# Nanobody design review: a BlaI/MecI/CopY family regulator

The surface this nanobody covers, on a BlaI/MecI/CopY family transcriptional regulator from Parvularcula, has two adjoining parts. One is a helical face where leucines lie among acidic side chains. The other is a patch of strands and loops that offers small hydrophobic side chains and exposed backbone.

Target sequence: MQSDPSETELRLLKVLWPEGRLSAREIHDAAAVDTGWSFSTTRKTLERMEAKGLIAAEPLHGIKTFVPLRSKLDVVGGLVTRFARNVLDLDGPLPAAAFTGSRLLDEGEAEELEQLLRDLSEGEGDA

Starting nanobody: DVQLVESGGGLVQPGGSLRLSCAASESTIRFFSIAWYRQGPGEQRELVAVITTTGYTKYADSVKGRFTISRDNAKNMVYLLMSNLRPEDTAVYYCNRLNAEPWGQGTQVTVSS

Predicted starting complex, target first:
């Protein structure tokens, strides 16, 4: 069973997804305004994310860098599905219109997310 | 729910090659990182290779340089090309979304010495 990111882990993923690869310092500098964390805290969070399979560490030109191992729609799809079921008591997938105005999801991504949510919802029905 | 089916296993001599296939029934596979795992007799299942949606790959040290993971989203397929096979590569091979359950039936690879 895949682990969901915590809120702070998700903040770091949002920094990584557009860039694809960043060093720990680059991630920290981009996220520090929102987190208020020390660099040490960011590094410890990255270690937990690596252990959870959210990111991988890879050396590039002698510098440790991180890449996301899960796509934005994979992560968001799982979170939305569990929220709809566990918080809203909805058995069906949320439609693309529910994501109107998102700064994370463009219109095309919202449509793709709707399809993914249907597929994830069907799997839950079989359990 | 994304269903994945492994195929392409078989009996091969040491030094030989096989290509395993991981077929998805749905186009939503393009949203997921896909990994190959293997489990040898009496062993725990281990991660062999991973490929992300952007094409980044990572390999277990034991197979690095010998195995290649690739994906074809238009065909809903992920492949593991295994070269220079050794008896210790003998295992049931599984594909799945990275760190996901449940597991499929897998495909047996046997490298005879």
């Amino acid at each position: 069973m895949q682990s969901d990111p915590s809120e702070t882990e998700l903040r770091l993923l949002k920094v990584l997804w557009p860039e694809g690869r960043l060093s720990a310092r680059e991630i920290h500098d981009a996220a520090a305004v929102d987190t208020g964390w020390s660099f040490s805290t960011t590094r410890k969070t990255l270690e937990r994310m690596e252990a959870k399979g959210l990111i991988a560490a890879e050396p590039l030109h002698g510098i440790k860098t991180f890449v996301p191992l899960r796509s934005k729609l994979d992560v968001v799809g799982g979170l939305v599905t569990r929220f709809a079921r566990n918080v809203l008591d909805l058995d069906g997938p949320l439609p693309a219109a529910a994501f109107t105005g998102s700064r994370l999801l463009d219109e095309g991504e919202a449509e793709e997310l709707e399809q993914l949510l249907r597929d994830l919802s069907e799997g839950e029905g079989d359990a | 729910d994304v269903q994945l089916v492994e195929s392409g296993g078989g009996l091969v001599q040491p030094g030989g090659s096989l290509r395993l296939s991981c077929a998805a029934s749905e186009s939503t596979i393009r949203f997921f990182s896909i990994a190959w795992y293997r489990q040898g007799p009496g062993e725990q299942r281990e991660l062999v290779a991973v490929i992300t949606t952007t094409g980044y790959t990572k390999y277990a040290d034991s197979v690095k340089g010998r195995f290649t993971i690739s994906r074809d989203n238009a065909k809903n397929m992920v492949y593991l090309l295994m070269s220079n096979l050794r008896p210790e590569d003998t295992a049931v091979y599984y594909c799945n979304r990275l760190n996901a359950e449940p597991w499929g039936q897998g495909t047996q690879v046997t490298v005879s010495s």

All structures and binding effects described here come from computation, not experiment. Residues are numbered sequentially along each chain, not by an antibody scheme.

In the starting design, CDR1 lies on the helical face, with binder Thr28, Phe31 and Phe32 gathered around target Leu116. From CDR2, binder Tyr56 covers the strands. Target Leu69, in a loop, meets all three CDRs through binder Ser33, Thr52, Tyr56 and Leu98. Each variant is built on and compared with the current lead, the best design up to that point.

## CDR1 on the helical face, CDR2 and CDR3 at the loops

The first variant makes two CDR1 swaps, Ser27 to Arg and Thr28 to Ile, and scores above the starting design. Ser27 has no stable contact, and the arginine only grazes target Asp119. Ile28 keeps the threonine's packing on target Leu116 and Asp119 but gives up its hydrogen bond to the aspartate, while binder Val2 gains contact with target Leu120. Added positive charge and hydrophobic surface both plausibly suit this acidic, leucine-rich helix, though their effects cannot be separated. Both swaps carry forward.

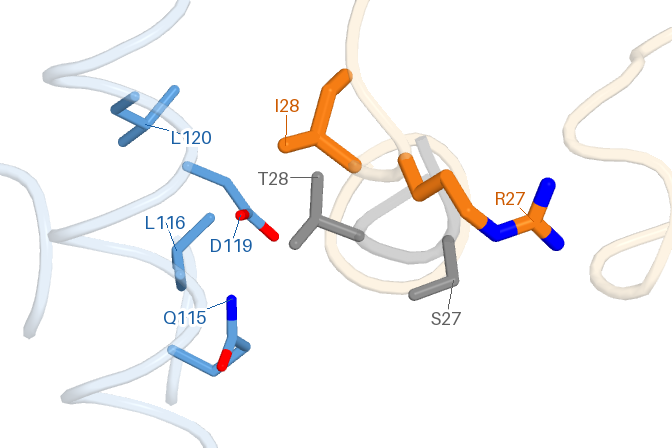
Ser27 to Arg and Thr28 to Ile beside target Gln115, Leu116, Asp119 and Leu120, with old side chains gray, new ones orange and target residues blue. In every panel, a dashed line is a polar contact in that particular model; the text counts only contacts that most of the models share.

Leu98 to Tyr, in CDR3, scores above the current lead. The leucine rests on target Leu69 and makes a backbone hydrogen bond to target Gln2. Tyrosine trades that bond for one to the backbone of target Gly53, and spreads across Gly53, Leu69 and Arg70. A ring with a polar tip seems well matched to these loops, even though some contacts elsewhere lapse. Binder Glu26 also no longer sits near the like-charged target Glu122, which may help. Tyr98 joins the lead.

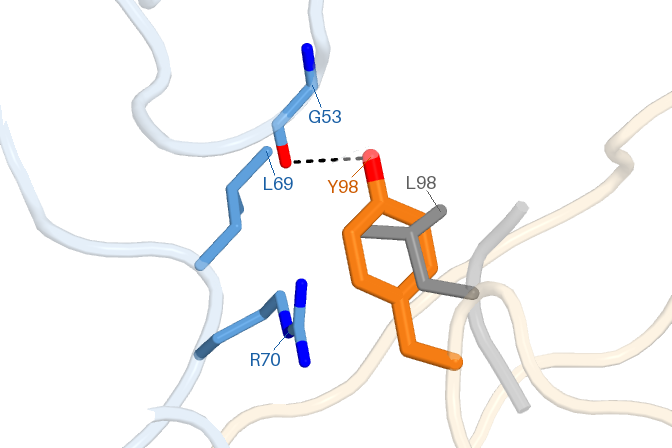
Leu98 to Tyr, with target Gly53, Leu69 and Arg70.

Reverting Arg27 to Ser while changing Thr52 to Asn in CDR2 scores below the current lead. In that lead, Arg27 now lies along target Gln115 and Leu116 and forms a salt bridge with Asp119, which serine hardly reaches. Asn52 keeps the contact with target Leu69 and adds a hydrogen bond to the backbone of Pro68. Losing the arginine is the likelier cost, but the asparagine may contribute.

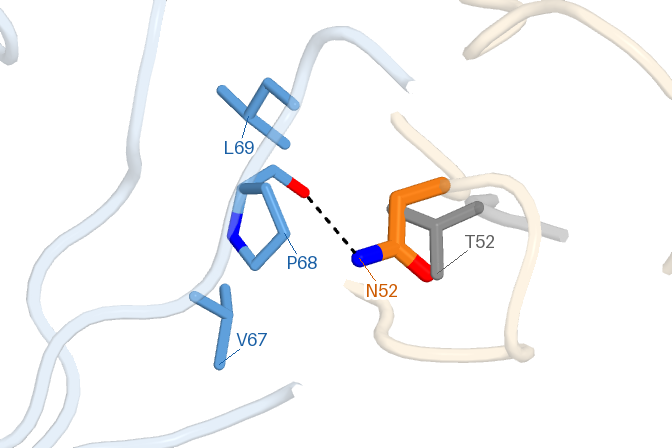
Thr52 to Asn, with target Val67, Pro68 and Leu69.

With Asn99 to Leu in CDR3, the design scores about level with the current lead. The asparagine only brushes target Ser3, Lys52 and Gly53. Leucine settles against target Gln2 and Gly53 and bonds to Gln2 through its own backbone. These contacts near the target's chain end bring no evident benefit, and the lead keeps Asn99.

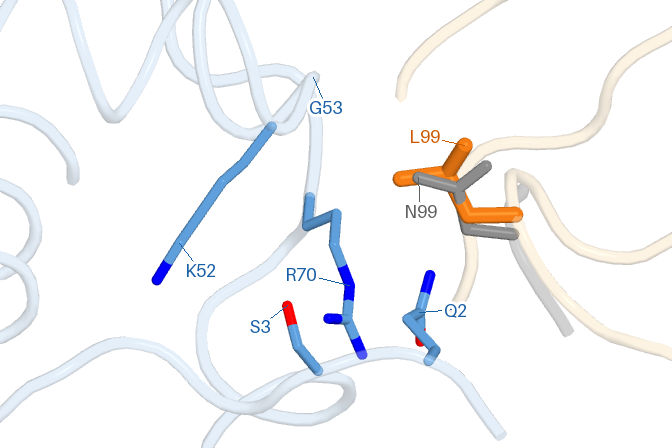
Asn99 to Leu among target Gln2, Ser3, Lys52, Gly53 and Arg70.

## The strand patch and its neighbours

Tyr56 to Trp, in CDR2, scores below the current lead. Both rings cover target Ala56, Glu58, Val67 and Leu69, and both hydrogen-bond to Glu58. Binder Asn99 even gains a backbone bond with target Met1. The contacts do not explain the drop.

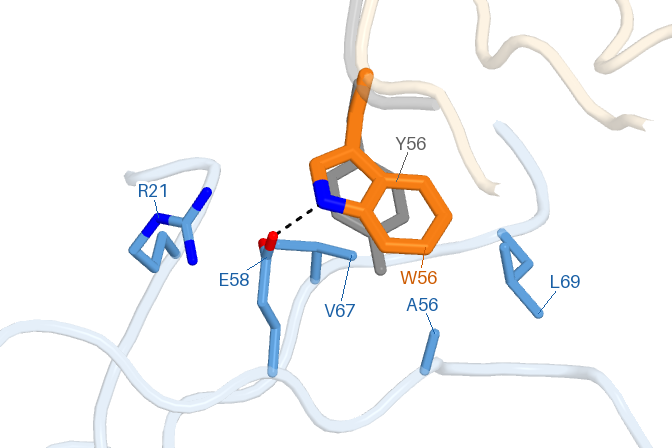
Tyr56 to Trp, with target Arg21, Ala56, Glu58, Val67 and Leu69.

A variant pairing Thr52 to Trp with Thr57 to Lys, both in CDR2, scores far below the current lead. Binder position 57 makes no lasting contact either way, and Trp52 touches target Leu69 as the threonine does. However, the nanobody shifts. Binder Thr53 gains hydrogen bonds to target Leu69, Ser71 and Asp74, while binder Phe31 loses its bond to Ser71 and Phe32 leaves target Asp74 and Leu116. The bulky indole may be levering CDR1 out of place.

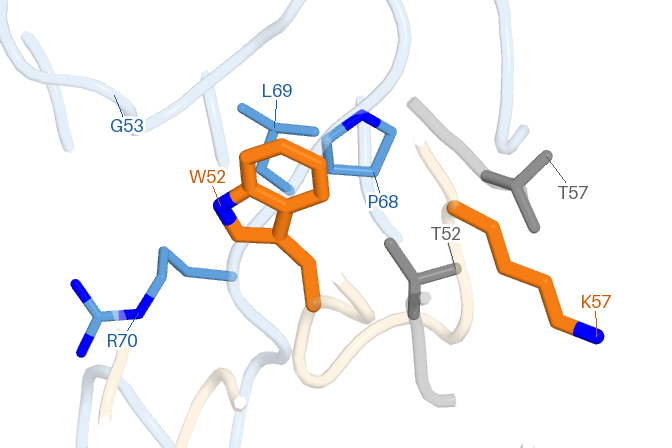
Thr52 to Trp and Thr57 to Lys, with target Gly53, Pro68, Leu69 and Arg70.

Combining Phe32 to His in CDR1 with Tyr98 to Trp in CDR3 scores far below the current lead. No reliable binding arrangement is predicted, so the new contacts are unknown. In the lead, Phe32 lies on target Asp74, Leu116 and Leu120, while Tyr98 holds the loops. A more polar ring at one site and a larger ring without the hydroxyl at the other could each be disruptive.

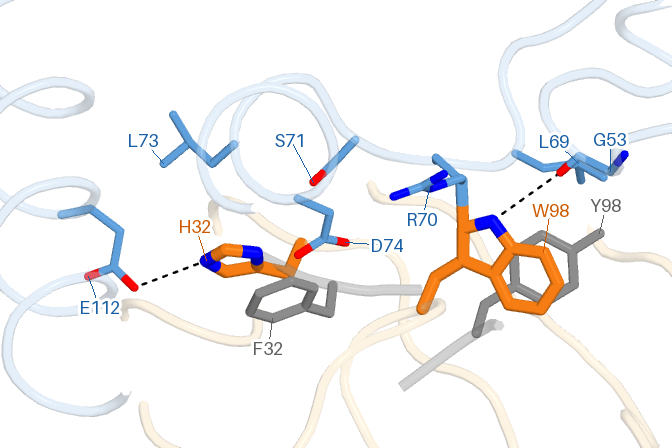
Phe32 to His and Tyr98 to Trp, with target Gly53, Leu69, Arg70, Ser71, Leu73, Asp74 and Glu112.

On its own, Tyr56 to His scores below the current lead. Histidine preserves the hydrogen bond to target Glu58, but its packing shrinks to Val67, leaving target Ala56 and Leu69. This suggests that the hydrogen bond is not enough and that the tyrosine's broad coverage matters. Given the tryptophan result, the preference seems to be for a particular shape rather than for size alone.

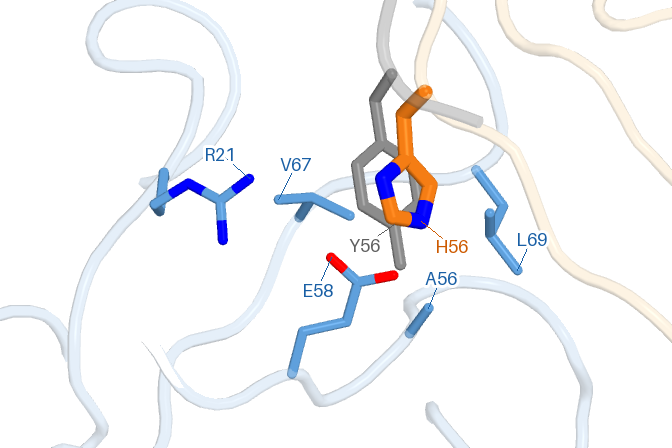
Tyr56 to His beside target Arg21, Ala56, Glu58, Val67 and Leu69.

## CDR3 and the loops around target Leu69

Three swaps together, Thr53 to Ile in CDR2 with Arg97 to Lys and Asn99 to His in CDR3, score far below the current lead. The original residues only skim the target: Thr53 at Ser71, Arg97 at Leu120, and Asn99 around Gly53. Afterwards, Ile53 and His99 sit more firmly on target Ser71 and Gly53 respectively, and Lys97 lightly touches target Gln2. These modest changes do not account for so large a fall, and no single swap can be blamed.

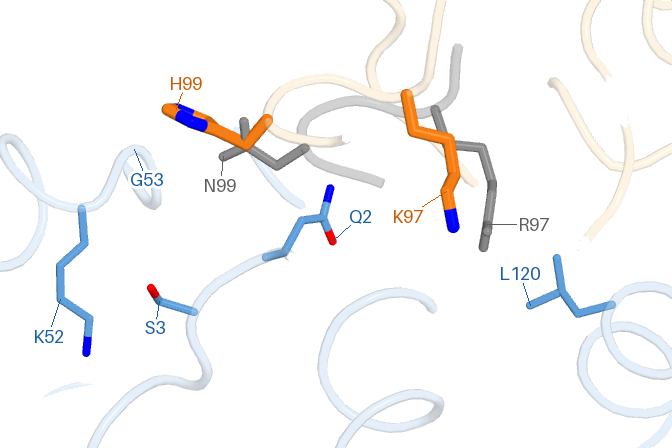
Arg97 to Lys and Asn99 to His, with target Gln2, Ser3, Lys52, Gly53 and Leu120.

Thr57 to Met, together with the reversion of Tyr98 to Leu, scores below the current lead. Binder position 57 stays out of steady contact. Leu98 keeps target Leu69 and recovers its backbone bond to Gln2, but loses Gly53 and Arg70, and binder Glu26 again approaches target Glu122. This mirrors the earlier gain from tyrosine, making its removal the probable cause.

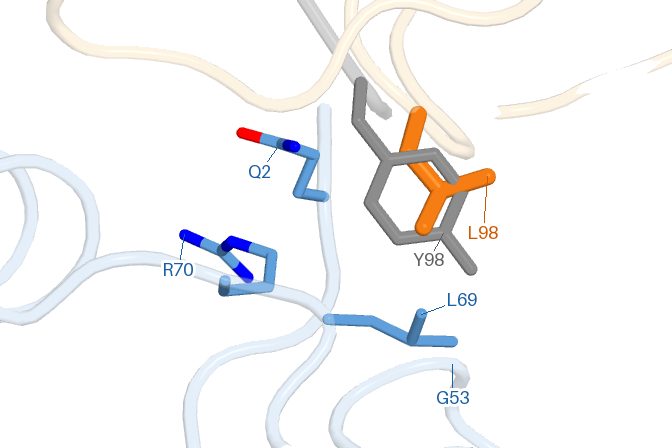
Tyr98 to Leu, with target Gln2, Gly53, Leu69 and Arg70.

The variant carrying Phe31 to Asp in CDR1 and Tyr98 to Gly scores far below the current lead. It cannot be placed on the target with confidence. In the lead, Phe31 fits against target Leu73, Glu112 and Leu116, so aspartate would bring a negative charge next to leucines and a glutamate. Glycine removes the whole side chain that spans the loops. Either change could undermine the interface.

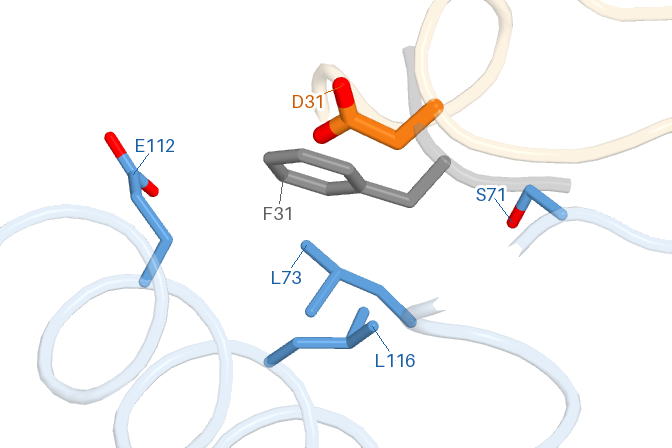
Phe31 to Asp, laid onto the earlier design's pose, with target Ser71, Leu73, Glu112 and Leu116.

Changing Arg27 to Met and Tyr98 to Phe gives a design that scores far below the current lead. Methionine cannot form the salt bridge to target Asp119 and only grazes Glu112. Phenylalanine stays on target Leu69 and Arg70 but, lacking the hydroxyl, loses Gly53. CDR1 also rearranges its contacts: Ile28 and Phe31 pick up target Glu112 and Gly108, while Phe31 and Phe32 lose target Leu116 and Leu120 respectively. Both swaps keep much of the bulk and remove a polar tip, which suggests that one or both tips help position the binder.

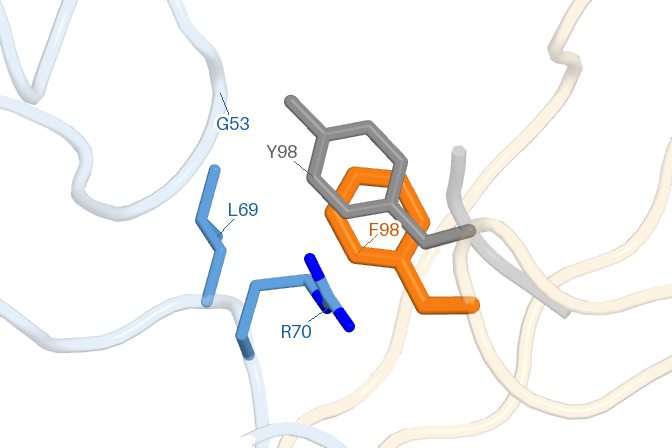
Tyr98 to Phe beside target Gly53, Leu69 and Arg70.

## CDR1 around target Leu73 and Glu112

A swap in each CDR, Phe31 to Val, Tyr56 to Leu and Tyr98 to Arg, leaves the design scoring far below the current lead. Its placement is too uncertain for contacts to be read. Aromatic rings disappear at once from the helical face, the strands and the loops, so a broad loss of packing is a reasonable inference, with each swap's share unknown.

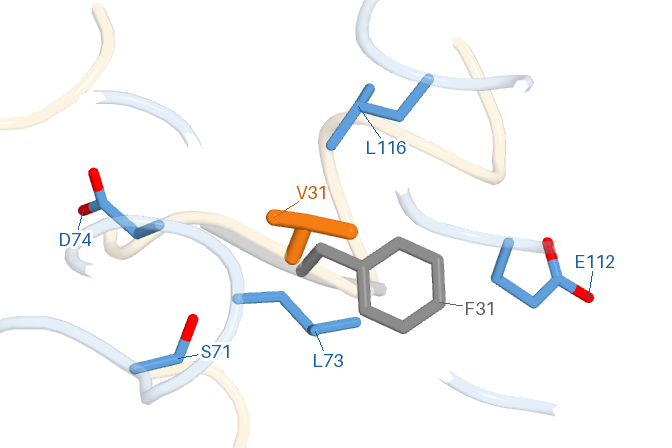
Phe31 to Val, overlaid on the earlier design's pose, with target Ser71, Leu73, Asp74, Glu112 and Leu116.

Phe31 to Val with Ser33 to Tyr and Tyr98 to Val scores far below the current lead, again without a dependable model of the complex. The short, branched valines probably cannot cover what the rings do. Binder Ser33 hydrogen-bonds to the backbone of target Leu69 in the lead, and a tyrosine may not fit there, though this variant does not isolate that effect.

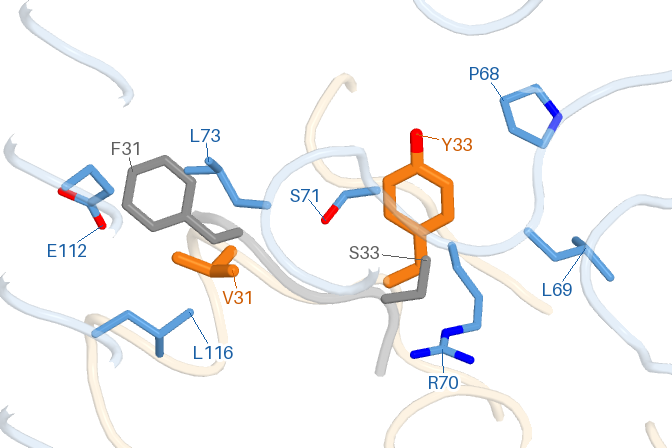
Phe31 to Val and Ser33 to Tyr, with target Pro68 through Ser71, Leu73, Glu112 and Leu116.

Phe31 to His, Gly55 to Asp in CDR2 and Asn99 to Leu together score above the current lead. Histidine keeps the phenylalanine's backbone bond to target Ser71 and its packing on Leu73, Glu112 and Leu116, and adds a hydrogen bond to Glu112. Asp55, like the glycine, has no steady partner, and Leu99 only brushes target Lys52, Gly53 and Arg70. Elsewhere, binder Gln3 and Arg97 settle onto target Gly123 and Leu120. A flat ring that can also bond to the glutamate is the most visible explanation, especially as Leu99 alone is neutral, but the credit belongs to the set. All three swaps carry forward.

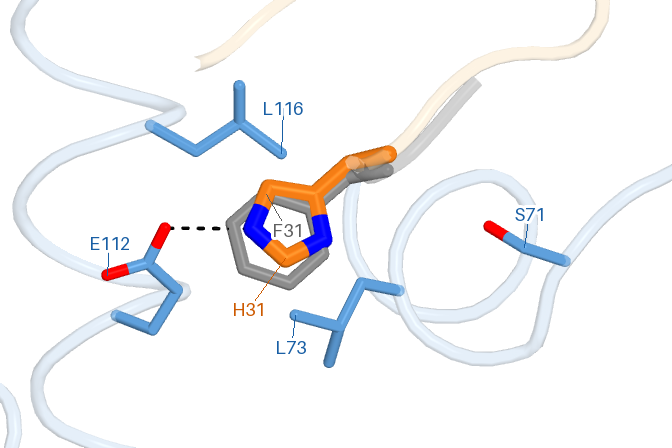
Phe31 to His, with target Ser71, Leu73, Glu112 and Leu116.

The combination of Arg27 to Leu in CDR1 with Thr52 to Ile and Lys58 to Ile in CDR2 scores far below the current lead. In that lead, Arg27 forms salt bridges with both target Glu112 and Asp119, whereas leucine scarcely reaches Glu112. Ile52 adds target Pro68 to the Leu69 contact, and Ile58, like the lysine, only skims the strands. Binder Ile28 moves from target Leu120 to Glu112, and binder Asp1 and Gln3 leave target Gly123. The resemblance to the Met27 variant suggests that the arginine keeps CDR1 aligned along the helix.

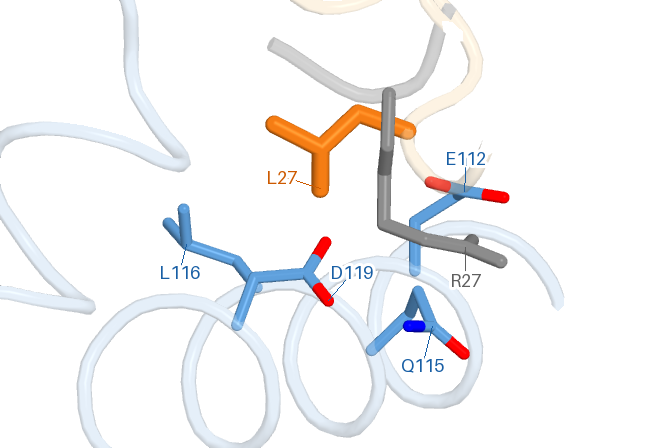
Arg27 to Leu, with target Glu112, Gln115, Leu116 and Asp119.

## The whole interface

The best design carries Ser27 to Arg, Thr28 to Ile, Phe31 to His, Gly55 to Asp, Leu98 to Tyr and Asn99 to Leu. It scores far above the starting design, and its interface is predicted with confidence.

Final nanobody: DVQLVESGGGLVQPGGSLRLSCAASERIIRHFSIAWYRQGPGEQRELVAVITTTDYTKYADSVKGRFTISRDNAKNMVYLLMSNLRPEDTAVYYCNRYLAEPWGQGTQVTVSS

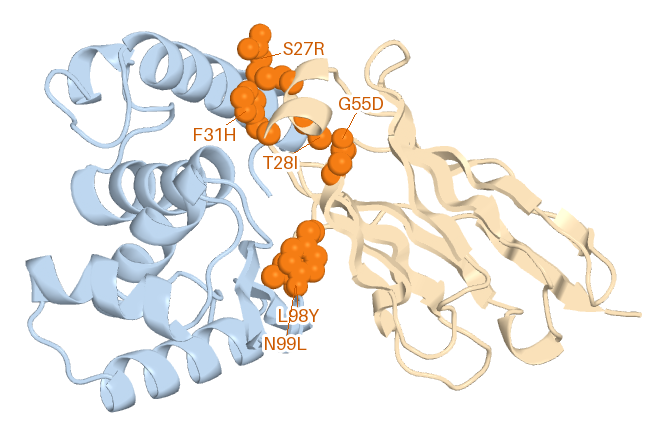
The final complex, with the target pale blue, the binder pale orange and side chains that differ from the start as orange spheres.

On the helical face, the predictions favor positive charge beside hydrophobic packing. Binder Arg27 pairs with target Glu112 and Asp119, and binder Arg30 also pairs with Glu112. Binder Ile28 and Phe32 cover target Leu120, with Phe32 extending to Leu116. Binder position 31 appears to need a flat ring, and histidine adds a hydrogen bond there.

On the strands and loops, the predictions favor two binder tyrosines: Tyr56, preferred to both tryptophan and histidine, and Tyr98, which lies on target Leu69 and Arg70 while bonding to the backbone of Gly53. The small, polar binder residues Ser33 and Thr52 are best kept beside target Leu69, although that evidence comes only from combined swaps.

The changes to avoid, on these predictions, are removing the charge at binder position 27, replacing either tyrosine, adding bulk at 33 or 52, and stripping several interface rings at once. Extra contacts, such as those at position 99, do not by themselves improve predicted binding.